A lysine on a helix of MarR, the multiple antibiotic resistance protein from Eubacteriales, stood where the two chains of an antibody Fv met, touched by both VH and VL. All structures here were computer models, and every binding outcome was a prediction, never a measurement.

MarR sequence: MNDFDNSLGYLLNIAAAINKNALFSVLAPYEITPEQFTLLTKIYTSSNGKTQRQLANETYKDEANTTRILKKLELKGYVEKLPGTKDKRNNFVFITEKGMGLIKILKPLVTDYRKSILKNLSEEEIKNMKAILKKLIEN

Starting Fv: VH: QVQLVQSGAEVKKPGASVKVSCKASGYDEKLAILHWVRQAPGQGLEWMGEIILPINHKNYNEKFNTRVTMTRDTSTSTVYMELSSLRSEDTAVYYCVLEDLSPEKYAAGYWGQGTTVTVSS VL: DIQLTQSPSFLSASVGDRVTITCSASTSVPNFEWYQQKPGKAPKLLIYTASKLYSGVPSRFSGSGSGTEFTLTISSLQPEDFATYYCHQMGIDTYTFGQGTKLEIK

Modelled complex:
């Protein structure tokens, strides 16, 4: 075991990779990637829709990658692009009825998975970890 | 083609239970949600709850949460809605309604023919 | 919980009239549907996603609106259009119908 194996940067990367791989396994039967699921969760919470730039910012990805993921979701019928209700010069991404239904299926599955990976942590440890991670994300 | 066929009309006394069936076919089992909606005479449409078919997960309207139970028999492709402790105000037509999430189908518009339940002394 | 309020609750109109029914949601909703129901029959889908015509629905029916305010319009009323109309929305934790609008012949 070397010093890099216990570094914060290495531990964050390994925890993120483990989390993503396990989430991928939960989502695979529905032909949805973790990135597609994450983007869908950002879209469904907004009744007024979101622009591709807003979605890229909220997922910490560039606009080109975000466009690629959105196209896959659009082809599957889970999202659509429409002119904005207040800003008709910009297109907004909206969740469809099918996308909303897919979230109903996936949300319990992901919730159960997240409980299982956190079972060795107390509620206080989870609370503190969230607070620490939010500080890192804002930095 | 999505098809929903419900069980026949029922007459019950107050305090009894009723179990309505809905046989569903022509949908993608991995991508479907089945709802129950009722309509009292001269009244509007009231959602009772849902069963998320691929994961067998149930969400009930809080109004009915202690009286309604939804179950599934996968061998017959049939969903059941059971309403207990019946009251006269439970007299209604009960519909099953399918939500189909597959890309090539409409998400909505799939209704059973309805099952009339009459609660009278 | 989301509430949908239709206006009017009753509407009397003649064949050939233009009819508009409104539905107000208590909070902004992304998905919206309109149903037609005739006595003794299950509701039939007319409009989905607020403005898209369901298969086989005549083009005299149209829907519009977004956010909290939605409308159903029948451009030239026909005899078979006398029915009750319901607005409907669905979300993660919500599945709600309006109280209905009964459209009667004048």
């Amino acid at each position: 075991m070397n010093d890099f194996d216990n570094s914060l940067g290495y531990l964050l990367n390994i925890a993120a990779a483990i989390n993503k791989n396990a989430l991928f396994s939960v989502l695979a039967p529905y032909e949805i990637t973790p990135e597609q699921f994450t983007l869908l969760t950002k879209i469904y919470t907004s009744s007024n829709g979101k622009t591709q730039r807003q979605l890229a910012n909220e997922t910490y990805k560039d606009e080109a990658n975000t466009t690629r993921i959105l196209k896959k979701l659009e082809l599957k019928g889970y999202v659509e692009k429409l002119p904005g209700t207040k800003d008709k010069r910009n297109n907004f991404v909206f969740i469809t009825e099918k996308g909303m239904g897919l979230i109903k299926i996936l949300k319990p599955l992901v919730t159960d998975y997240r409980k299982s990976i956190l079972k060795n942590l107390s509620e206080e440890e989870i609370k503190n970890m969230k607070a620490i991670l939010k500080k890192l994300i804002e930095n | 083609q999505v098809q929903l066929v419900q069980s026949g009309a029922e007459v019950k006394k107050p305090g009894a239970s009723v179990k309505v069936s809905c046989k569903a076919s022509g949908y993608d089992e991995k991508l479907a949600i089945l709802h129950w909606v009722r309509q009292a005479p001269g009244q509007g449409l009231e959602w009772m709850g849902e069963i998320i078919l691929p994961i067998n997960h149930k969400n009930y309207n809080e109004k009915f949460n202690t009286r309604v139970t939804m179950t599934r028999d996968t061998s017959t492709s049939t969903v059941y809605m059971e309403l207990s402790s019946l009251r006269s105000e439970d007299t209604a037509v009960y519909y099953c309604v399918l939500e189909d999430l597959s890309p090539e189908k409409y998400a909505a518009g799939y209704w059973g023919q309805g099952t009339t339940v009459t609660v009278s002394s | 919980d989301i509430q949908l309020t239709q206006s009017p609750s009753f509407l009397s109109a003649s064949v050939g009239d233009r009819v508009t029914i409104t539905c107000s949601a208590s909070t902004s909703v992304p998905n919206f549907e309109w149903y037609q129901q005739k006595p003794g029959k299950a509701p039939k889908l007319l409009i989905y996603t607020a403005s898209k015509l369901y298969s086989g629905v005549p083009s005299r029916f149209s829907g519009s609106g977004s956010g909290t305010e939605f409308t159903l319009t029948i451009s030239s009323l026909q005899p078979e259009d006398f029915a009750t109309y319901y607005c409907h929305q669905m979300g993660i934790d919500t599945y709600t119908f309006g109280q209905g609008t009964k459209l009667e012949i004048k």

That lysine, Lys104, formed a salt bridge with VH Glu50, while CDR-H3 offered backbone hydrogen bonds to Lys98. Numbering is sequential along each chain, and residues without a VH or VL label belong to MarR. Each round mutated the best design so far, the parent, and was compared with it.

In round 1, VL p.Ser28Gly/p.Phe32Ser ranked higher and became the parent. VL Gly28 gave up the serine's hydrogen bond to Ser47, and VL position 32 merely grazed Glu97 before and after. New hydrogen bonds from VL Asn31 to Ile95 and VL Thr49 to Glu97 suggested an indirect benefit.

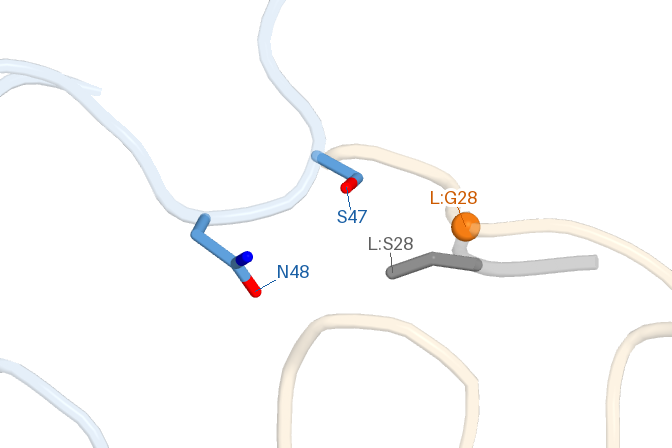
VL p.Ser28Gly beside Ser47 and Asn48, with the old side chain gray, the new one orange and target residues blue. Throughout, dashed lines are the polar contacts of just the one model drawn; the text follows the consensus of the predictions, so the two can differ.

Round 2, VH p.Lys105Gly/VL p.Lys52Arg, ranked higher and was carried forward. VH Gly105 kept the backbone hydrogen bond to Lys98, which needed no side chain, and VL Arg52 retained the salt bridge to Glu80. Arginine's guanidinium pairs well with a carboxylate, but the similar contacts left the gain unexplained.

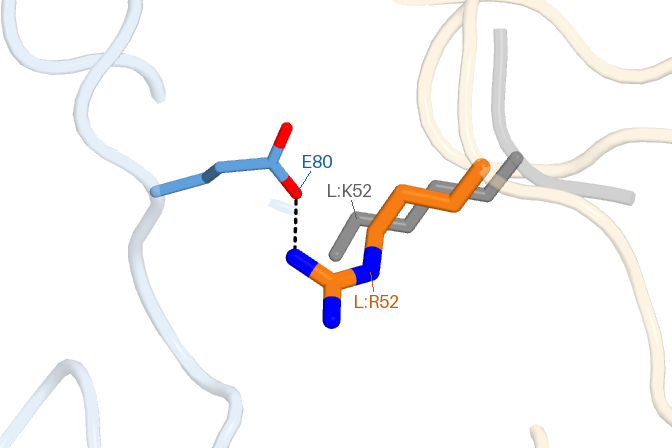
VL p.Lys52Arg with Glu80.

VL p.Asn31Thr/p.Thr49Tyr, in round 3, ranked far lower. VL Thr31 lost the hydrogen bond to the Ile95 backbone. VL Tyr49 lay against Glu80, Thr96 and Glu97 but lacked the threonine's hydrogen bonds to Glu97. The added surface apparently could not replace these polar links.

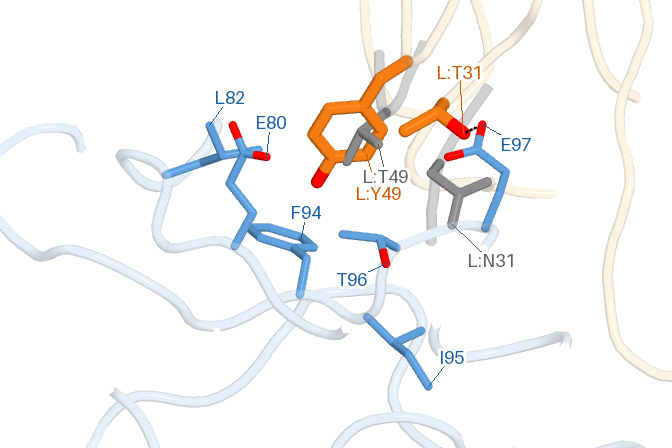
VL p.Asn31Thr/p.Thr49Tyr among Glu80, Ile95, Thr96 and Glu97.

Round 4 brought VH p.Ser102Tyr/VL p.Gly91Gln, and the rank fell steeply. VH Tyr102 lost the backbone hydrogen bond to Lys98, and neighbouring VH Leu101 lost its own to Tyr78. VL Gln91 still bonded to Lys104 through its backbone. Either larger residue could have disturbed the loops.

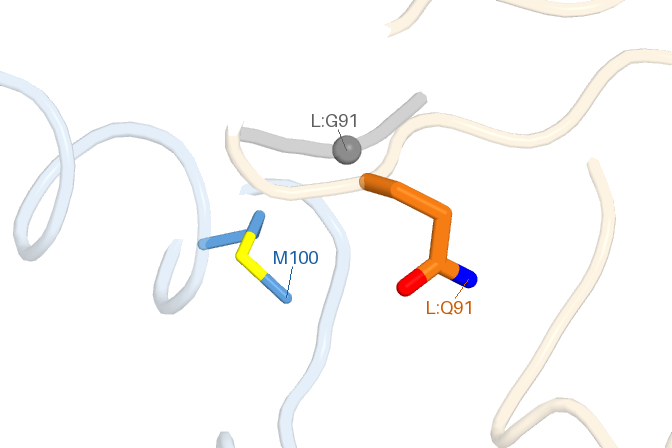
VL p.Gly91Gln near Met100.

With VH p.Ile52Phe/p.Pro103Leu, round 5 ranked far below the parent. VH Ile52 had rested against Lys104, while VH Pro103 had touched Lys76 and hydrogen-bonded to Lys98 through its backbone. The variant could not be placed reliably, so crowding by phenylalanine and loss of proline's rigidity remained conjectures.

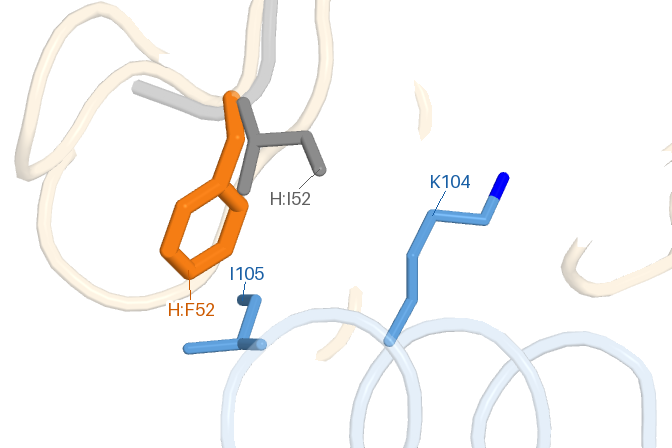
VH p.Ile52Phe laid onto the parent's pose, with Lys104 and Ile105.

Round 6 tested VH p.Glu50Ser/VL p.Gly28Ser, which ranked much lower. No dependable binding geometry emerged. Since VL Ser28 had been accommodated in the starting design, the likelier cause was removal of the VH carboxylate that paired with Lys104.

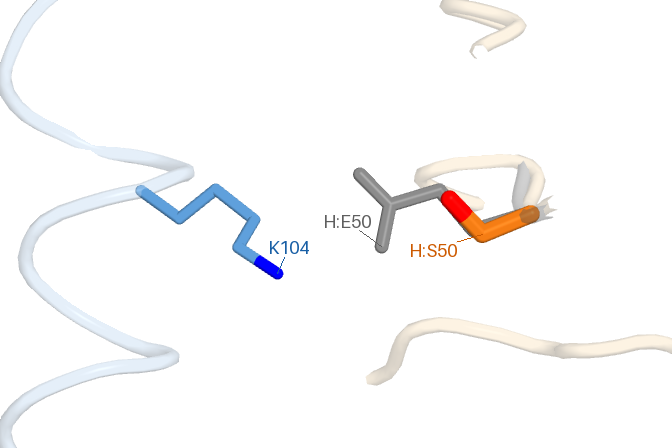
VH p.Glu50Ser superposed on the parent's pose, with Lys104.

VL p.Pro30Asn/p.Asn31Ser left the rank about unchanged in round 7, and the parent stayed. VL Asn30 kept contact with Ile95 but not Met100, and VL Ser31 leaned on Glu97 instead of bonding to Ile95. That bond thus seemed dispensable, shifting suspicion in round 3 toward the tyrosine.

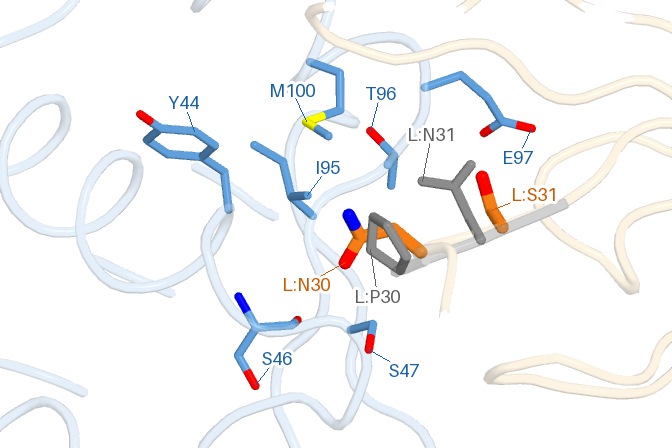
VL p.Pro30Asn/p.Asn31Ser near Ile95, Glu97 and Met100.

In round 8, VH p.Ser102Glu/VL p.Gly91Ser ranked far lower. VH Glu102 preserved the backbone bond to Lys98, but VL Ser91 lost the one to Lys104, and CDR-H3 released Tyr78 and Lys76. Both replacements of VL Gly91 had now fared poorly, hinting at limited room, though each came with a change at VH position 102.

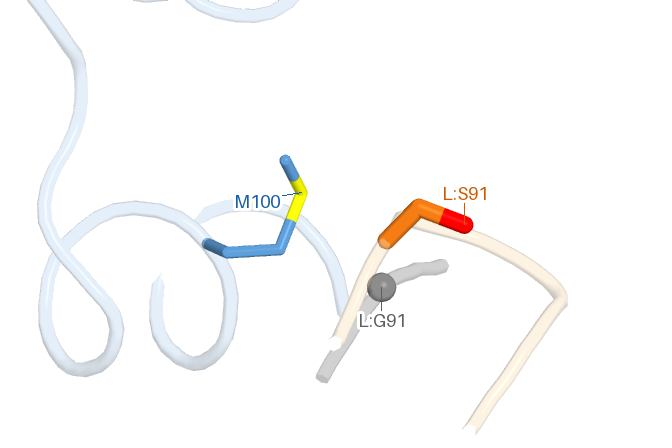
VL p.Gly91Ser near Met100.

Round 9, VH p.Ile52Asp/p.Ala107Tyr, dropped far down the ranking. The parent's VH Ile52 had touched Lys104, and its small VH Ala107 had nestled against Glu97 and Lys98. The variant's placement was too uncertain to show whether lost hydrophobic contact or added bulk was responsible.

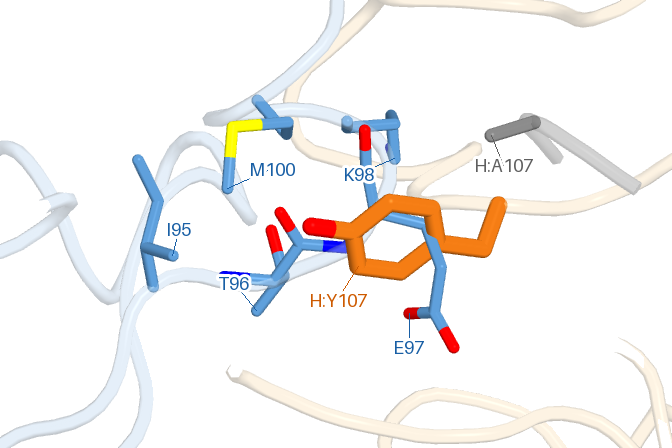
VH p.Ala107Tyr overlaid on the parent's pose, near Glu97 and Lys98.

VH p.Ser102Arg/VL p.Ser32Phe ranked higher in round 10 and became the new parent. VH Arg102 kept the backbone bond to Lys98, and the restored VL Phe32 made no lasting target contact. Elsewhere, VH Leu31 reached Tyr30, VH Glu99 approached the like-charged Glu97, and VH Ala107 disengaged. These changes did not clearly explain the gain.

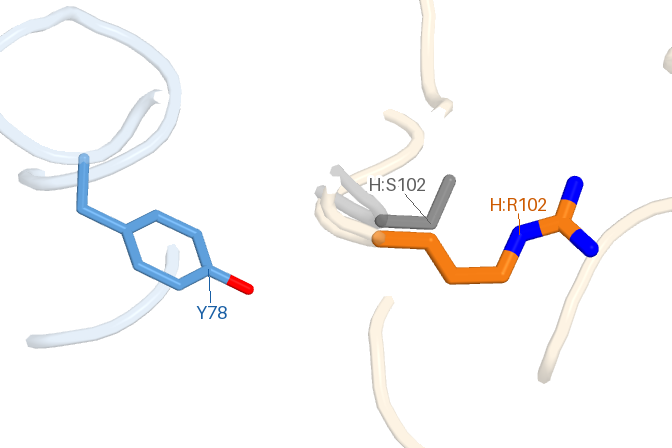
VH p.Ser102Arg near Tyr78.

For round 11, VH p.Leu31Tyr/VL p.Glu33Arg ranked much lower. VH Tyr31 still touched Tyr30, and VL Arg33 turned a potential repulsion with Glu97 into a salt bridge. However, VH Ile33 left Gly101 and VH Pro54 left Ile105, suggesting that the bulkier residues upset the fit along the helix.

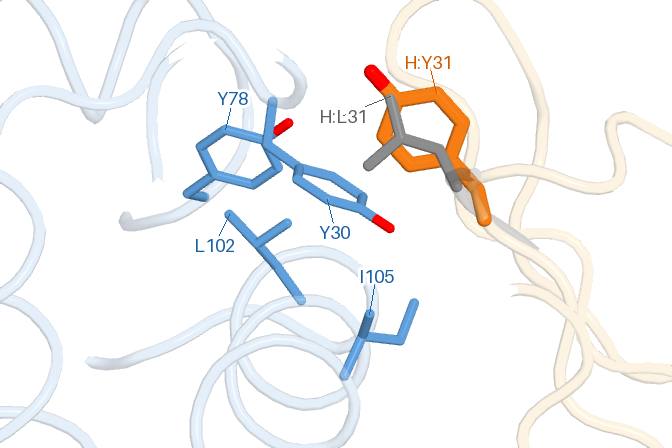
VH p.Leu31Tyr with Tyr30, Leu102 and Ile105.

Round 12, VH p.Leu101Ile/VL p.Tyr48Ala, ranked about level with the parent, which was retained. VH Ile101 traded Lys98 for Leu102 while holding Tyr78, Gly101 and Ile105. VL Ala48 lost the tyrosine's hydrogen bond to Glu80, but VL Thr49 formed one, perhaps compensating.

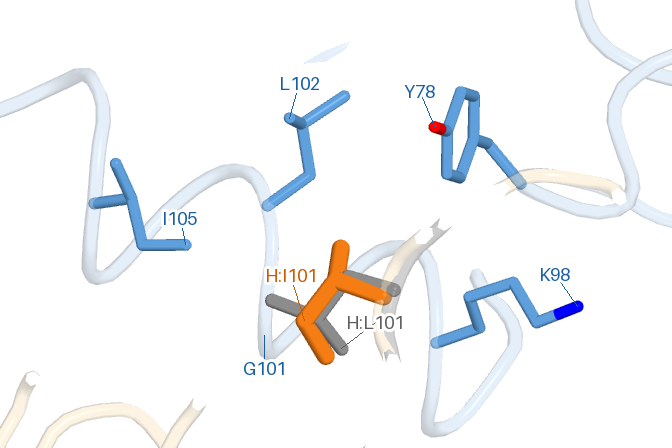
VH p.Leu101Ile among Tyr78, Lys98, Gly101, Leu102 and Ile105.

VH p.Asp100Thr/p.Pro103Gly, in round 13, ranked far lower. VH Asp100 had only brushed Lys98, whereas VH Pro103 had engaged Lys76 and Lys98; neither replacement held onto the target. The Fv shifted, and Lys104 paired with VH Glu99 instead of VH Glu50. Losing proline may have loosened the loop.

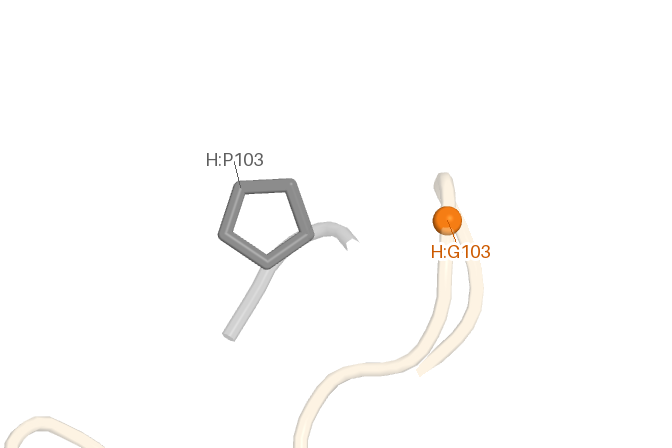
VH p.Pro103Gly, with the parent laid onto the new pose and no target residue close enough to draw.

In round 14, VL p.Thr49Tyr/p.Met90Ile fell well below the parent in rank. VL Tyr49 kept Leu82 and Phe94 but lost Glu80, and VL Ile90 kept Glu97 but no longer reached Met100. As in round 3, the ring may have been too large, though losing methionine's reach could also have mattered.

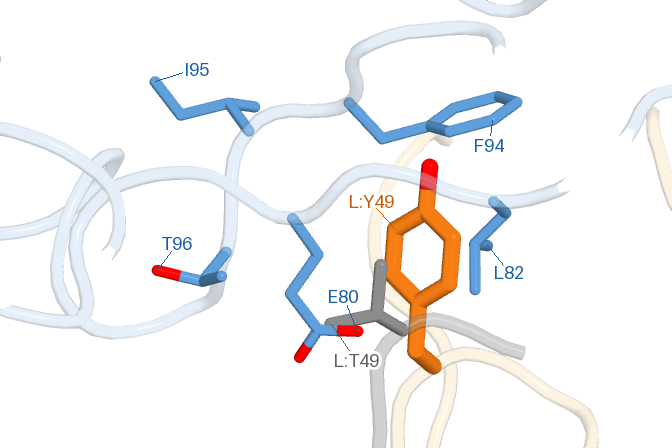
VL p.Thr49Tyr beside Glu80, Leu82 and Phe94.

Round 15 introduced VH p.Asp100Ser/p.Leu101Phe, which ranked far lower. VH Ser100 lost the aspartate's faint contact with Lys98. VH Phe101 gained Glu97 but lost Ile105 and the backbone bond to Tyr78. A site that accepted leucine and isoleucine seemed less suited to a ring, although both variants lacking VH Asp100 had also fared badly.

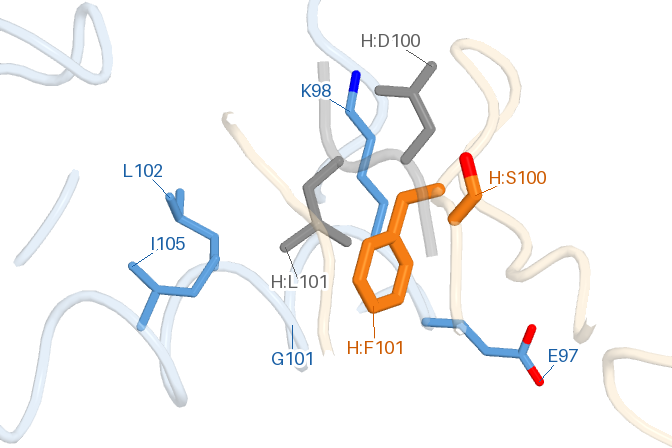
VH p.Asp100Ser/p.Leu101Phe near Glu97, Lys98, Gly101 and Ile105.

The round 10 design was the best overall and ranked far higher than the start, with a confidently predicted interface. It carried VH p.Ser102Arg/p.Lys105Gly and VL p.Ser28Gly/p.Lys52Arg.

Final Fv: VH: QVQLVQSGAEVKKPGASVKVSCKASGYDEKLAILHWVRQAPGQGLEWMGEIILPINHKNYNEKFNTRVTMTRDTSTSTVYMELSSLRSEDTAVYYCVLEDLRPEGYAAGYWGQGTTVTVSS VL: DIQLTQSPSFLSASVGDRVTITCSASTGVPNFEWYQQKPGKAPKLLIYTASRLYSGVPSRFSGSGSGTEFTLTISSLQPEDFATYYCHQMGIDTYTFGQGTKLEIK

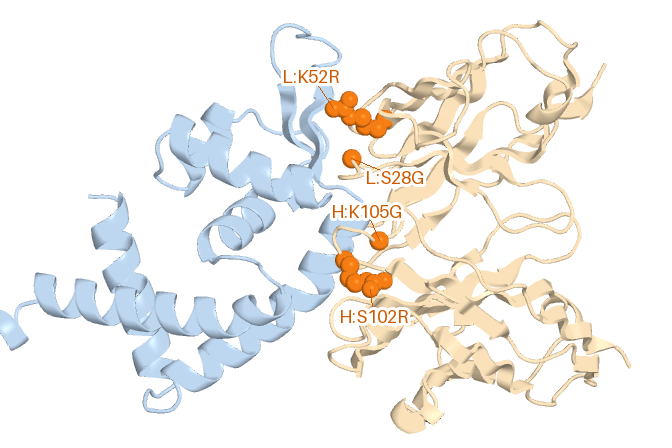
The final complex, with MarR pale blue, the Fv pale orange and side chains differing from the start as orange spheres.

Because mutations came in pairs, individual preferences remained inferences. The predictions favored a carboxylate at VH 50 for Lys104, a basic residue at VL 52 for Glu80, and aliphatic side chains at VH 52 and 101 along the helix from Gly101 to Ile105. They favored CDR-H3 backbone bonds to Lys98 and Tyr78, with VH Asp100 and VH Pro103 retained and arginine at VH 102. VL Met90 beside Met100 and small residues at VL 49 and 91 were best preserved, while VL 30, 31 and 48 tolerated change. The predictions argued against adding aromatic bulk at contact positions, or gaining a salt bridge at the expense of the fit along the helix.